Designing a minibinder against stress response protein NhaX

The target is NhaX from Pelotomaculum, possibly a single domain of it: MFNKVLVVYDGSPEAKKALQDGLKLAKIAGAECHLVRVIKKPKHVSNEAFQQEAASEPTLGQKELVGARFLASQAGFDLPTHTILGDSCEVLKNFVQKGMYDLVVVTPKQDNTLKDVFFGGYVEKLLRNSDISVLVVK

The starting binder is: VRVRIDPELRLVEVEMRIGPGRPVLPVRRYVGSPEEAERIARELERDLEEMERRFQEEERAAAQ

In silico complex, binder last:
């Protein structure tokens, strides 16, 4: 049974549906449910400059998270939220492994992005050496 | 609970319904070998069948 669920969130209506289904699944499994938002670095910007600019944002992504926390509270969850900065599957992989998540919830759009742009065959190889499952909410 | 093993993609996919009238949802695991795929498929199927049973019980209790 799953123990710790991570929902990848971008504020879209699709991601809100994925969060609702992820929360429902976490409740039935007796699992924790966390939310992560990935802020992508433009290719022409250095990692240091990107992290400095993101750190100077006083309310980076807070509006998107208010709606998510409200949905979670209606489901009876205290929803821990996280923001990670990156443009590669290494950033998301490290976050998932460090947090010991065993289910990652994504939308079809996020699934394609993970596969094609940031996580092509590399994400596939990564998941093969772990007990991490992926739920795609349509 | 429907189970699909794709040996070329080294993928196990199990479909789960999280409520009546809701669409089935795919849960995926990527595996390192065909032998691992069968073990993981049985484990995932077992877990998701139990979860579907709990969803069904929740719906029955709510209807009472």
């Amino acid at each position: 049974m799953f123990n710790k669920v991570l929902v990848v969130y971008d504020g879209s209506p699709e991601a809100k549906k994925a969060l609702q289904d992820g929360l429902k699944l976490a409740k039935i499994a007796g699992a924790e449910c966390h939310l992560v938002r990935v802020i992508k670095k433009p290719k022409h910007v250095s990692n240091e400059a990107f992290q400095q600019e993101a750190a100077s944002e006083p309310t980076l992504g807070q509006k998107e998270l208010v709606g998510a926390r409200f949905l979670a509270s209606q489901a009876g969850f205290d929803l821990p939220t996280h923001t990670i900065l990156g443009d590669s599957c290494e950033v998301l992989k490290n976050f998932v492994q460090k947090g010991m998540y065993d289910l990652v919830v994504v939308t079809p759009k996020q699934d394609n992005t993970l596969k094609d742009v940031f996580f092509g065959g590399y994400v596939e190889k990564l998941l093969r050496n772990s007990d991490i499952s992926v739920l795609v909410v349509k | 609970v429907r189970v699909r093993i794709d040996p070329e993609l080294r993928l196990v996919e199990v479909e789960m319904r999280i409520g009546p009238g809701r669409p089935v949802l795919p849960v995926r695991r990527y595996v390192g070998s065909p032998e691992e795929a069968e073990r993981i498929a049985r484990e995932l199927e077992r877990d998701l069948e139990e979860m579907e049973r709990r969803f069904q019980e929740e719906e029955r209790a709510a209807a009472q």

Nothing here is measured: all structures and effects on binding are computed predictions.

Q: What is the verdict on L25→E/V27→Y/R29→N in the binder: help, hindrance or neither?

A: A large predicted hindrance, with no reliable pose, so the starting binder remains the working design. In its third strand, L25 packs against target L135, V27 grazes the target, and R29 forms a salt bridge with target D131. Lost contacts or a crowded tyrosine could be responsible.

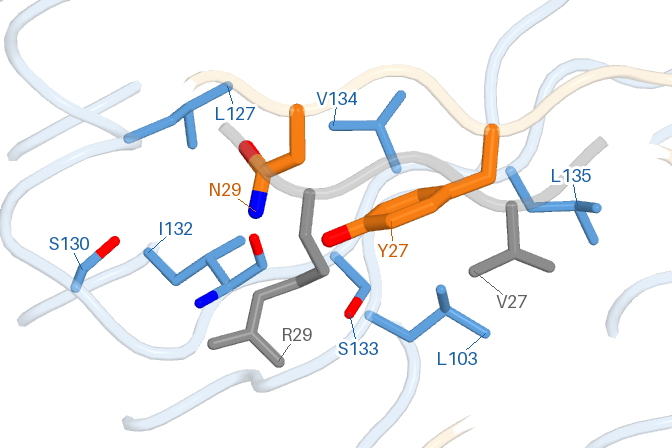
R29→N and V27→Y overlaid on the earlier pose near target S133, V134 and L135, with old side chains gray, new ones orange and target residues blue. Dashes in these pictures mark polar contacts in a single prediction; the description keeps to bonds found in a majority of the models.

Q: If the working design acquires L25→N/P26→E, which way does binding move?

A: Upward, the model predicts, and both are kept. Binder N25 trades packing on target L135 for hydrogen bonds to target D21 and the K138 backbone. Binder E26 retains the backbone pairing with target V136 and adds a salt bridge to K138. Polar groups seem to suit this charged end of the target's strand, though the credit is shared.

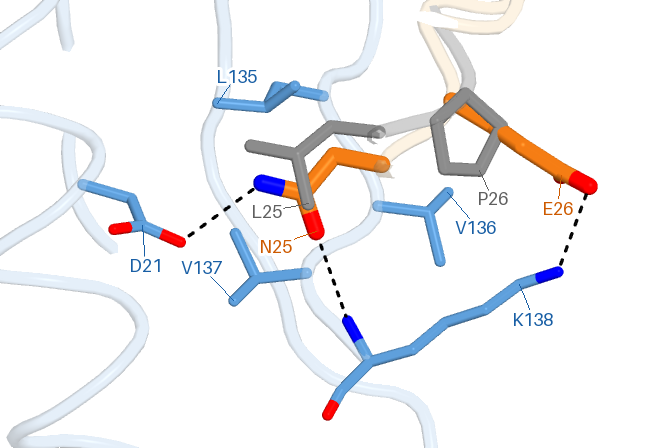
L25→N and P26→E with target D21, V136 and K138.

Q: How does binding shift, if at all, with I18→M/V24→P/E45→G?

A: Predicted binding rises, and this mutant becomes the working design. In a binder loop, M18 still packs on target D21 and K24, exchanges target L135 for L25, and makes a backbone hydrogen bond to K24. Binder position 24 only grazes the target, and 45 has no steady contact. Methionine's flexible reach may help, but it is not tested alone.

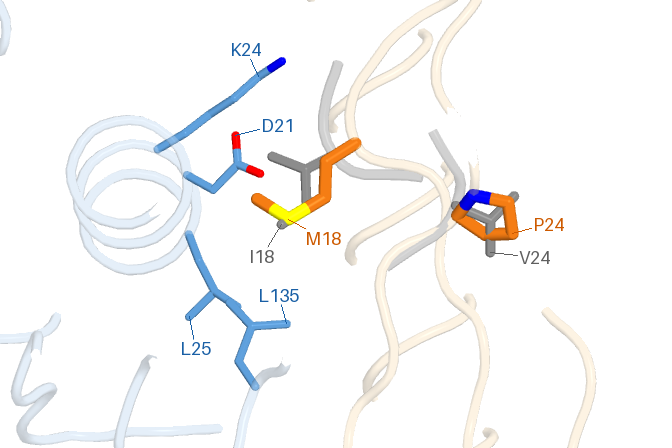
I18→M and V24→P near target D21, K24, L25 and L135.

Q: Does P23→E/Y30→P help, hinder or do neither?

A: Neither, by prediction, and it is not kept. Binder E23 only brushes target K138. In the binder's third strand, P30 loses tyrosine's contact with target V123 but still packs on E124 and L127, so an aromatic ring seems dispensable.

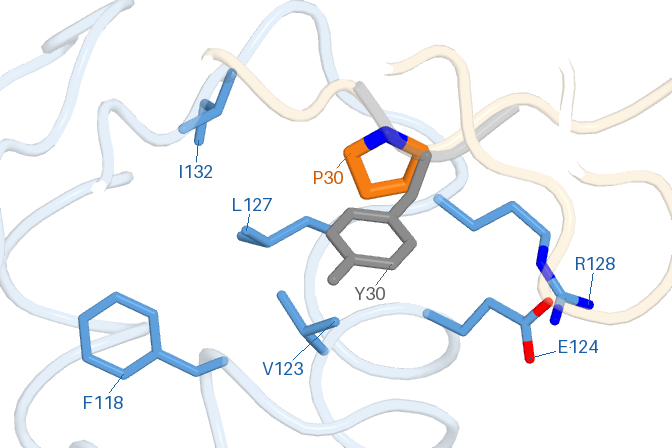
Y30→P with target V123, E124 and L127.

Q: Suppose the binder gains V31→F/L48→Y: where does binding go?

A: Far downward in the prediction, with no dependable pose, so both are dropped. Binder V31, in the third strand, only skims target R128, and helix residue L48 skims target F2. Such faint contacts explain little; the larger rings may not fit.

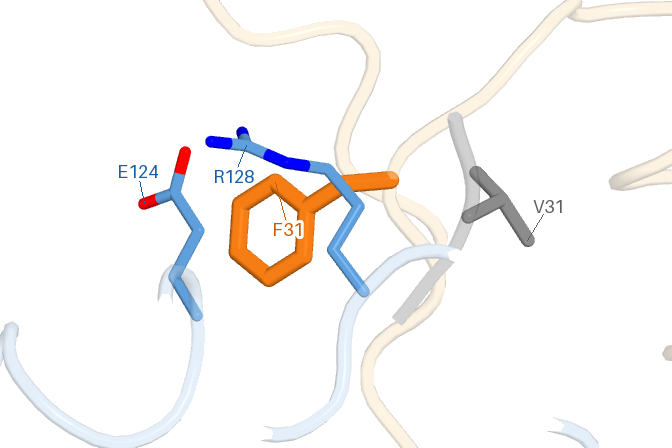
V31→F overlaid on the earlier pose near target E124 and R128.

Q: Is there a shift with V27→I/Y30→W/R54→M?

A: Hardly any is predicted, and the working design stands. Binder I27 packs on target F2 and L135, which valine only grazes, and W30 additionally reaches target V134. On the binder helix, M54 still packs on target I28 but loses arginine's hydrogen bond to its backbone. The extra hydrophobic contact brings no net gain.

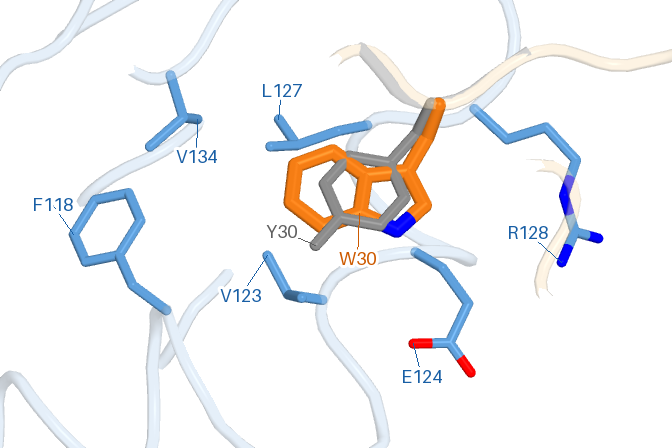
Y30→W with target V123, E124, L127 and V134.

Q: What is the verdict on R10→E/R54→T?

A: Neither help nor hindrance is expected, so neither stays. In the binder's second strand, E10 replaces a like-charge encounter with target R128 with a salt bridge. Binder T54 packs on target I28 without the hydrogen bond. The effects may cancel, or both may be small.

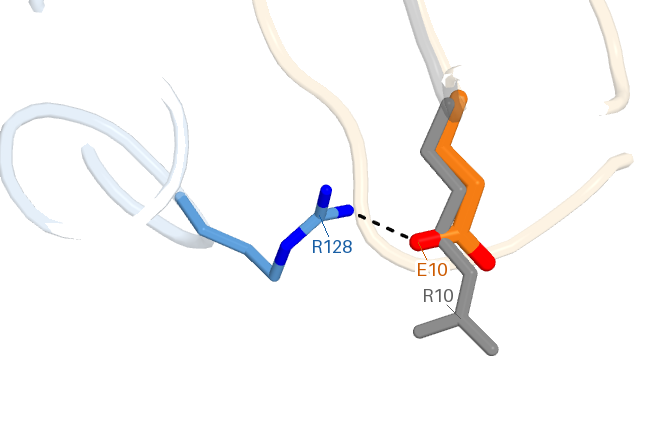
R10→E beside target R128.

Q: With E15→D/D47→M added, which direction does binding take?

A: Upward, as modelled, and both are carried forward. On the binder helix, D47 hydrogen-bonds to the backbone of target M1, whereas M47 packs on M1 and F2. Binder position 15 has no steady contact either way, so covering the target's greasy N-terminus is the likelier, though unisolated, cause. Meanwhile binder M16 gains packing on target L25, and M18 loses its hydrogen bond.

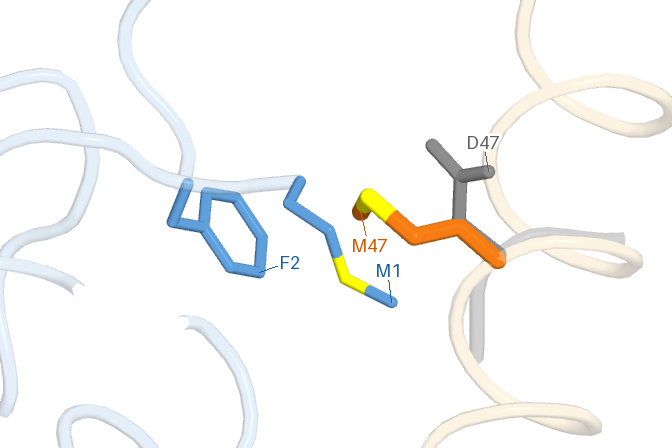
D47→M with target M1 and F2.

Q: How does R22→E change binding, if at all?

A: Predicted binding falls, and arginine stays. Binder loop residue R22 forms a salt bridge with target D21, despite lying near the positive K17. Glutamate loses that bridge and puts a negative charge beside D21, which probably explains the decline.

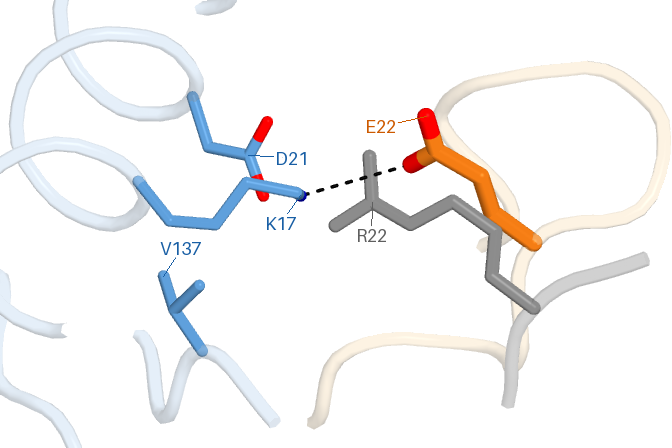
R22→E near target K17 and D21.

Q: Is M16→L a help, a hindrance or neither?

A: A predicted help, and it joins the working design. In the binder's second strand, M16 packs on target L25, while L16 only grazes L25 and L135. However, binder M18 now packs on target L25 and recovers its backbone hydrogen bond to K24. The shorter leucine may give its neighbour room to settle.

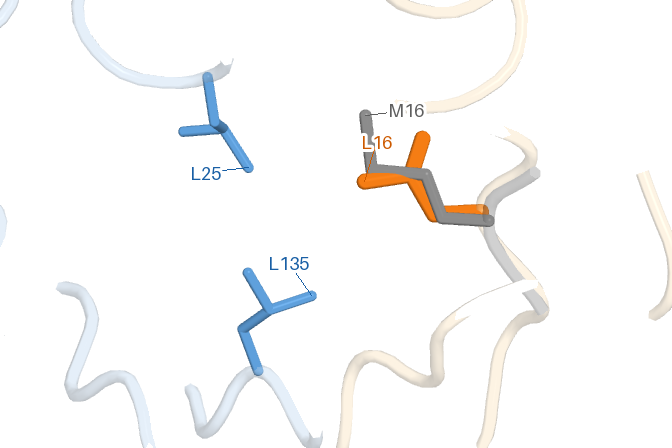
M16→L near target L25 and L135.

Q: If the binder takes on L9→Y/M18→R, where does binding head?

A: Steeply down in the model, with no trustworthy pose, so the mutant is discarded. Binder loop residue L9 scarcely meets target E124, but M18 lies against target D21, K24 and L25. Arginine may sit poorly beside that lysine and leucine, though the tyrosine could also be responsible.

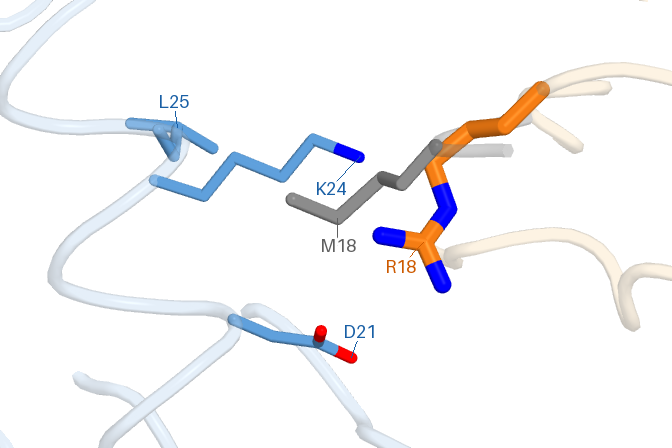
M18→R overlaid on the earlier pose near target D21, K24 and L25.

Q: What shift, if any, comes with Y30→R?

A: A predicted drop, so tyrosine stays. Binder Y30 packs on target V123, E124 and L127 and pairs its backbone with N129. Arginine instead packs on target F119 and hydrogen-bonds to its backbone. Proline and tryptophan both keep the E124 and L127 contacts, so leaving that patch may be the cost.

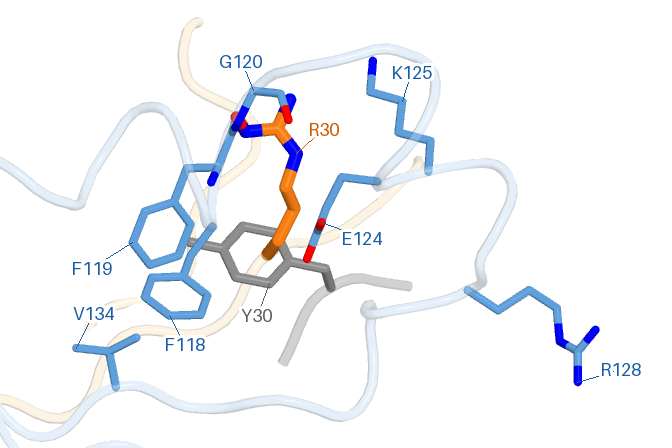
Y30→R with target F119 and E124.

Q: Does F55→Q work for binding, against it, or neither?

A: Strongly against, the model predicts, with no credible pose, and it is dropped. Binder helix residue F55 rests on K24, L25 and I28 of a target helix. Polar glutamine presumably cannot replace the ring on this largely hydrophobic surface.

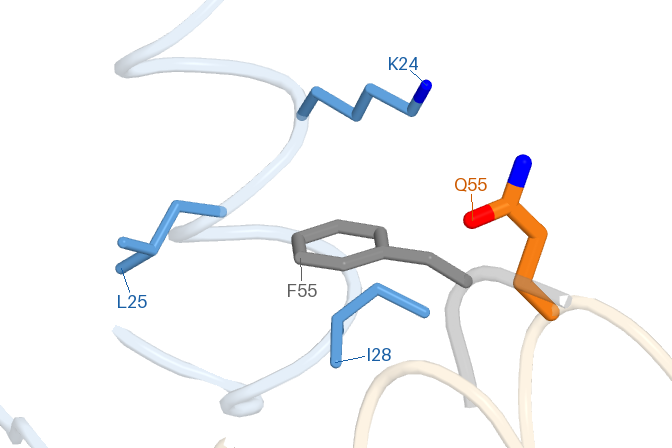
F55→Q overlaid on the earlier pose near target K24, L25 and I28.

Q: Were the working design to gain R28→K/E50→N, which way would binding go?

A: Far downward, by prediction; no reliable pose emerges and neither is kept. Binder R28 pairs its backbone with target V134 and packs on V136, while helix residue E50 packs on target M1. Lysine could keep both the charge and the backbone bonding, so the contacts leave this result unexplained.

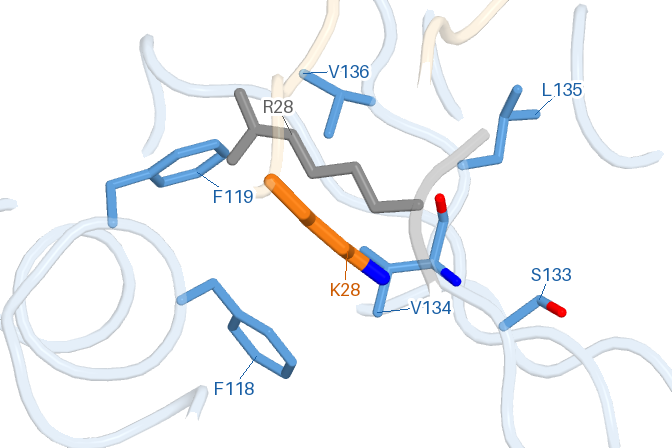
R28→K overlaid on the earlier pose near target V134 and V136.

Q: How does binding respond to N25→F?

A: It is predicted to fall sharply, so asparagine stays. Phenylalanine packs on target D21, L135 and V137 but forfeits the hydrogen bonds to D21 and the K138 backbone. Binder M18 also loses its hold on target D21 and K24. The ring apparently sacrifices polar bonds and disturbs the nearby loop.

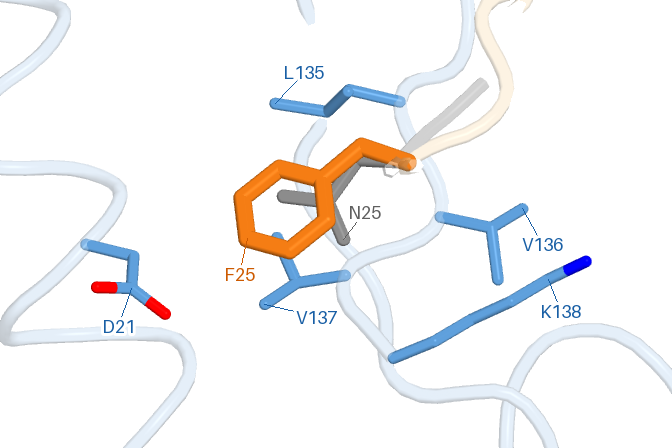
N25→F with target D21, L135, V137 and K138.

Q: What is the verdict on G32→S/R54→L?

A: No real difference is predicted, and the working design is unchanged. Binder loop residue S32 hydrogen-bonds to target N129, as glycine's backbone does, and adds packing on R128. Binder L54, like methionine and threonine, packs on target I28, suggesting that arginine's hydrogen bond is dispensable.

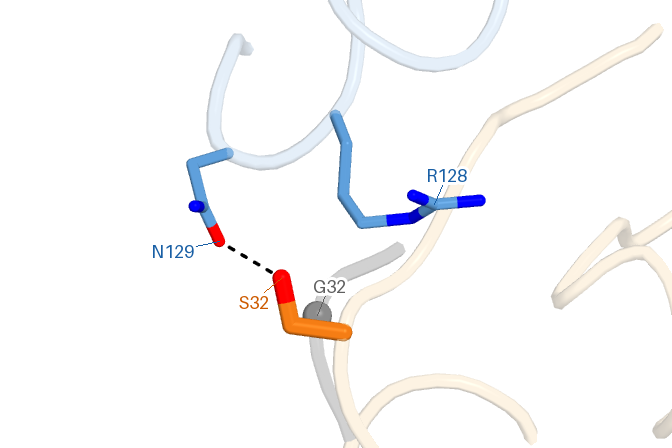
G32→S with target R128 and N129.

Q: If R29→T/E59→D is introduced, where does binding move?

A: It is expected to stay level, and neither is adopted. Binder T29 gives up the salt bridge to target D131 and the hydrogen bond to the S130 backbone, bonding to S133 instead. On the binder helix, D59 gains a salt bridge with target K24, which may compensate.

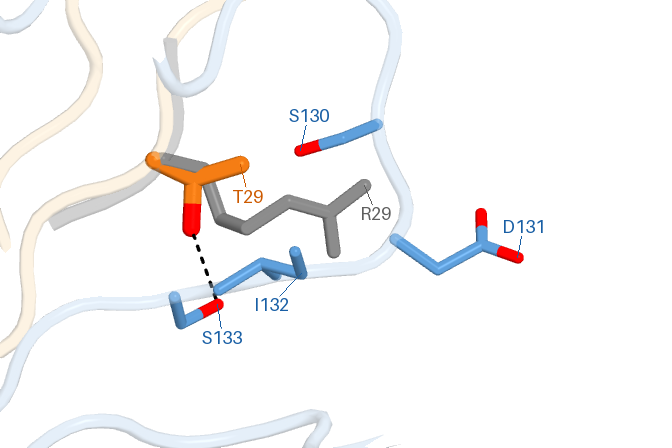
R29→T with target S130, D131 and S133.

Q: Does binding shift with N25→D/E36→Q?

A: It shifts far downward in the prediction, without a dependable pose, and both are dropped. Aspartate at binder position 25 would lose asparagine's hydrogen-bond donor and face the negative target D21. Binder helix residue E36 only brushes target N129, so the aspartate is the likelier cause, though untested alone.

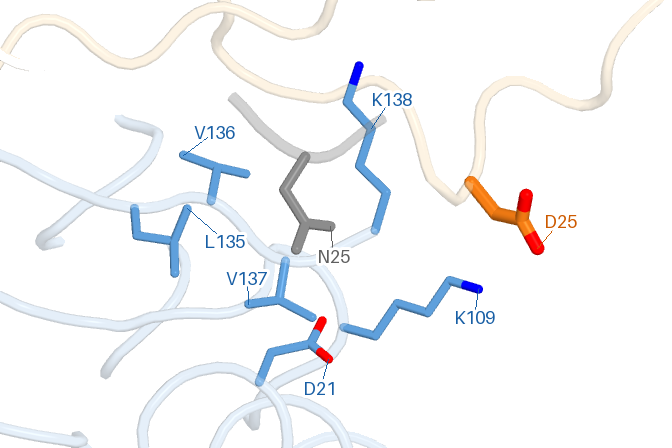
N25→D overlaid on the earlier pose near target D21 and K138.

The best design overall carries E15→D/M16→L/I18→M/V24→P/L25→N/P26→E/E45→G/D47→M and is predicted to bind far better than the start, with a confidently modelled interface: VRVRIDPELRLVEVDLRMGPGRPPNEVRRYVGSPEEAERIARELGRMLEEMERRFQEEERAAAQ

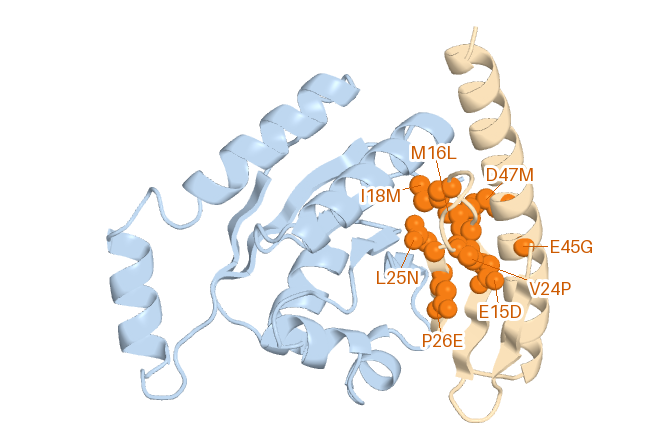
The final complex, target pale blue and binder pale orange, with side chains that differ from the start as orange spheres.

Against NhaX, the predictions favor a binder strand whose backbone, at positions 26 and 28, pairs with target V136 and V134. Near one end, they favor binder N25 bonding to target D21 and K138, E26 facing K138, and R22 facing D21. At the other, binder position 30 does best with a side chain that stays on target E124 and L127, as tyrosine, tryptophan and proline do.

They also favor hydrophobic cover: binder M47 and M51 over target M1 and F2, F55 over target K24, L25 and I28, and M18 against target D21, K24 and L25, with leucine nearby at binder position 16. Binder position 54 tolerates varied side chains that reach target I28.

The predictions argue against acidic side chains beside target D21, and against phenylalanine at 25, arginine at 30 or glutamine at 55 in the binder. Extra packing or a new salt bridge does not by itself promise stronger predicted binding.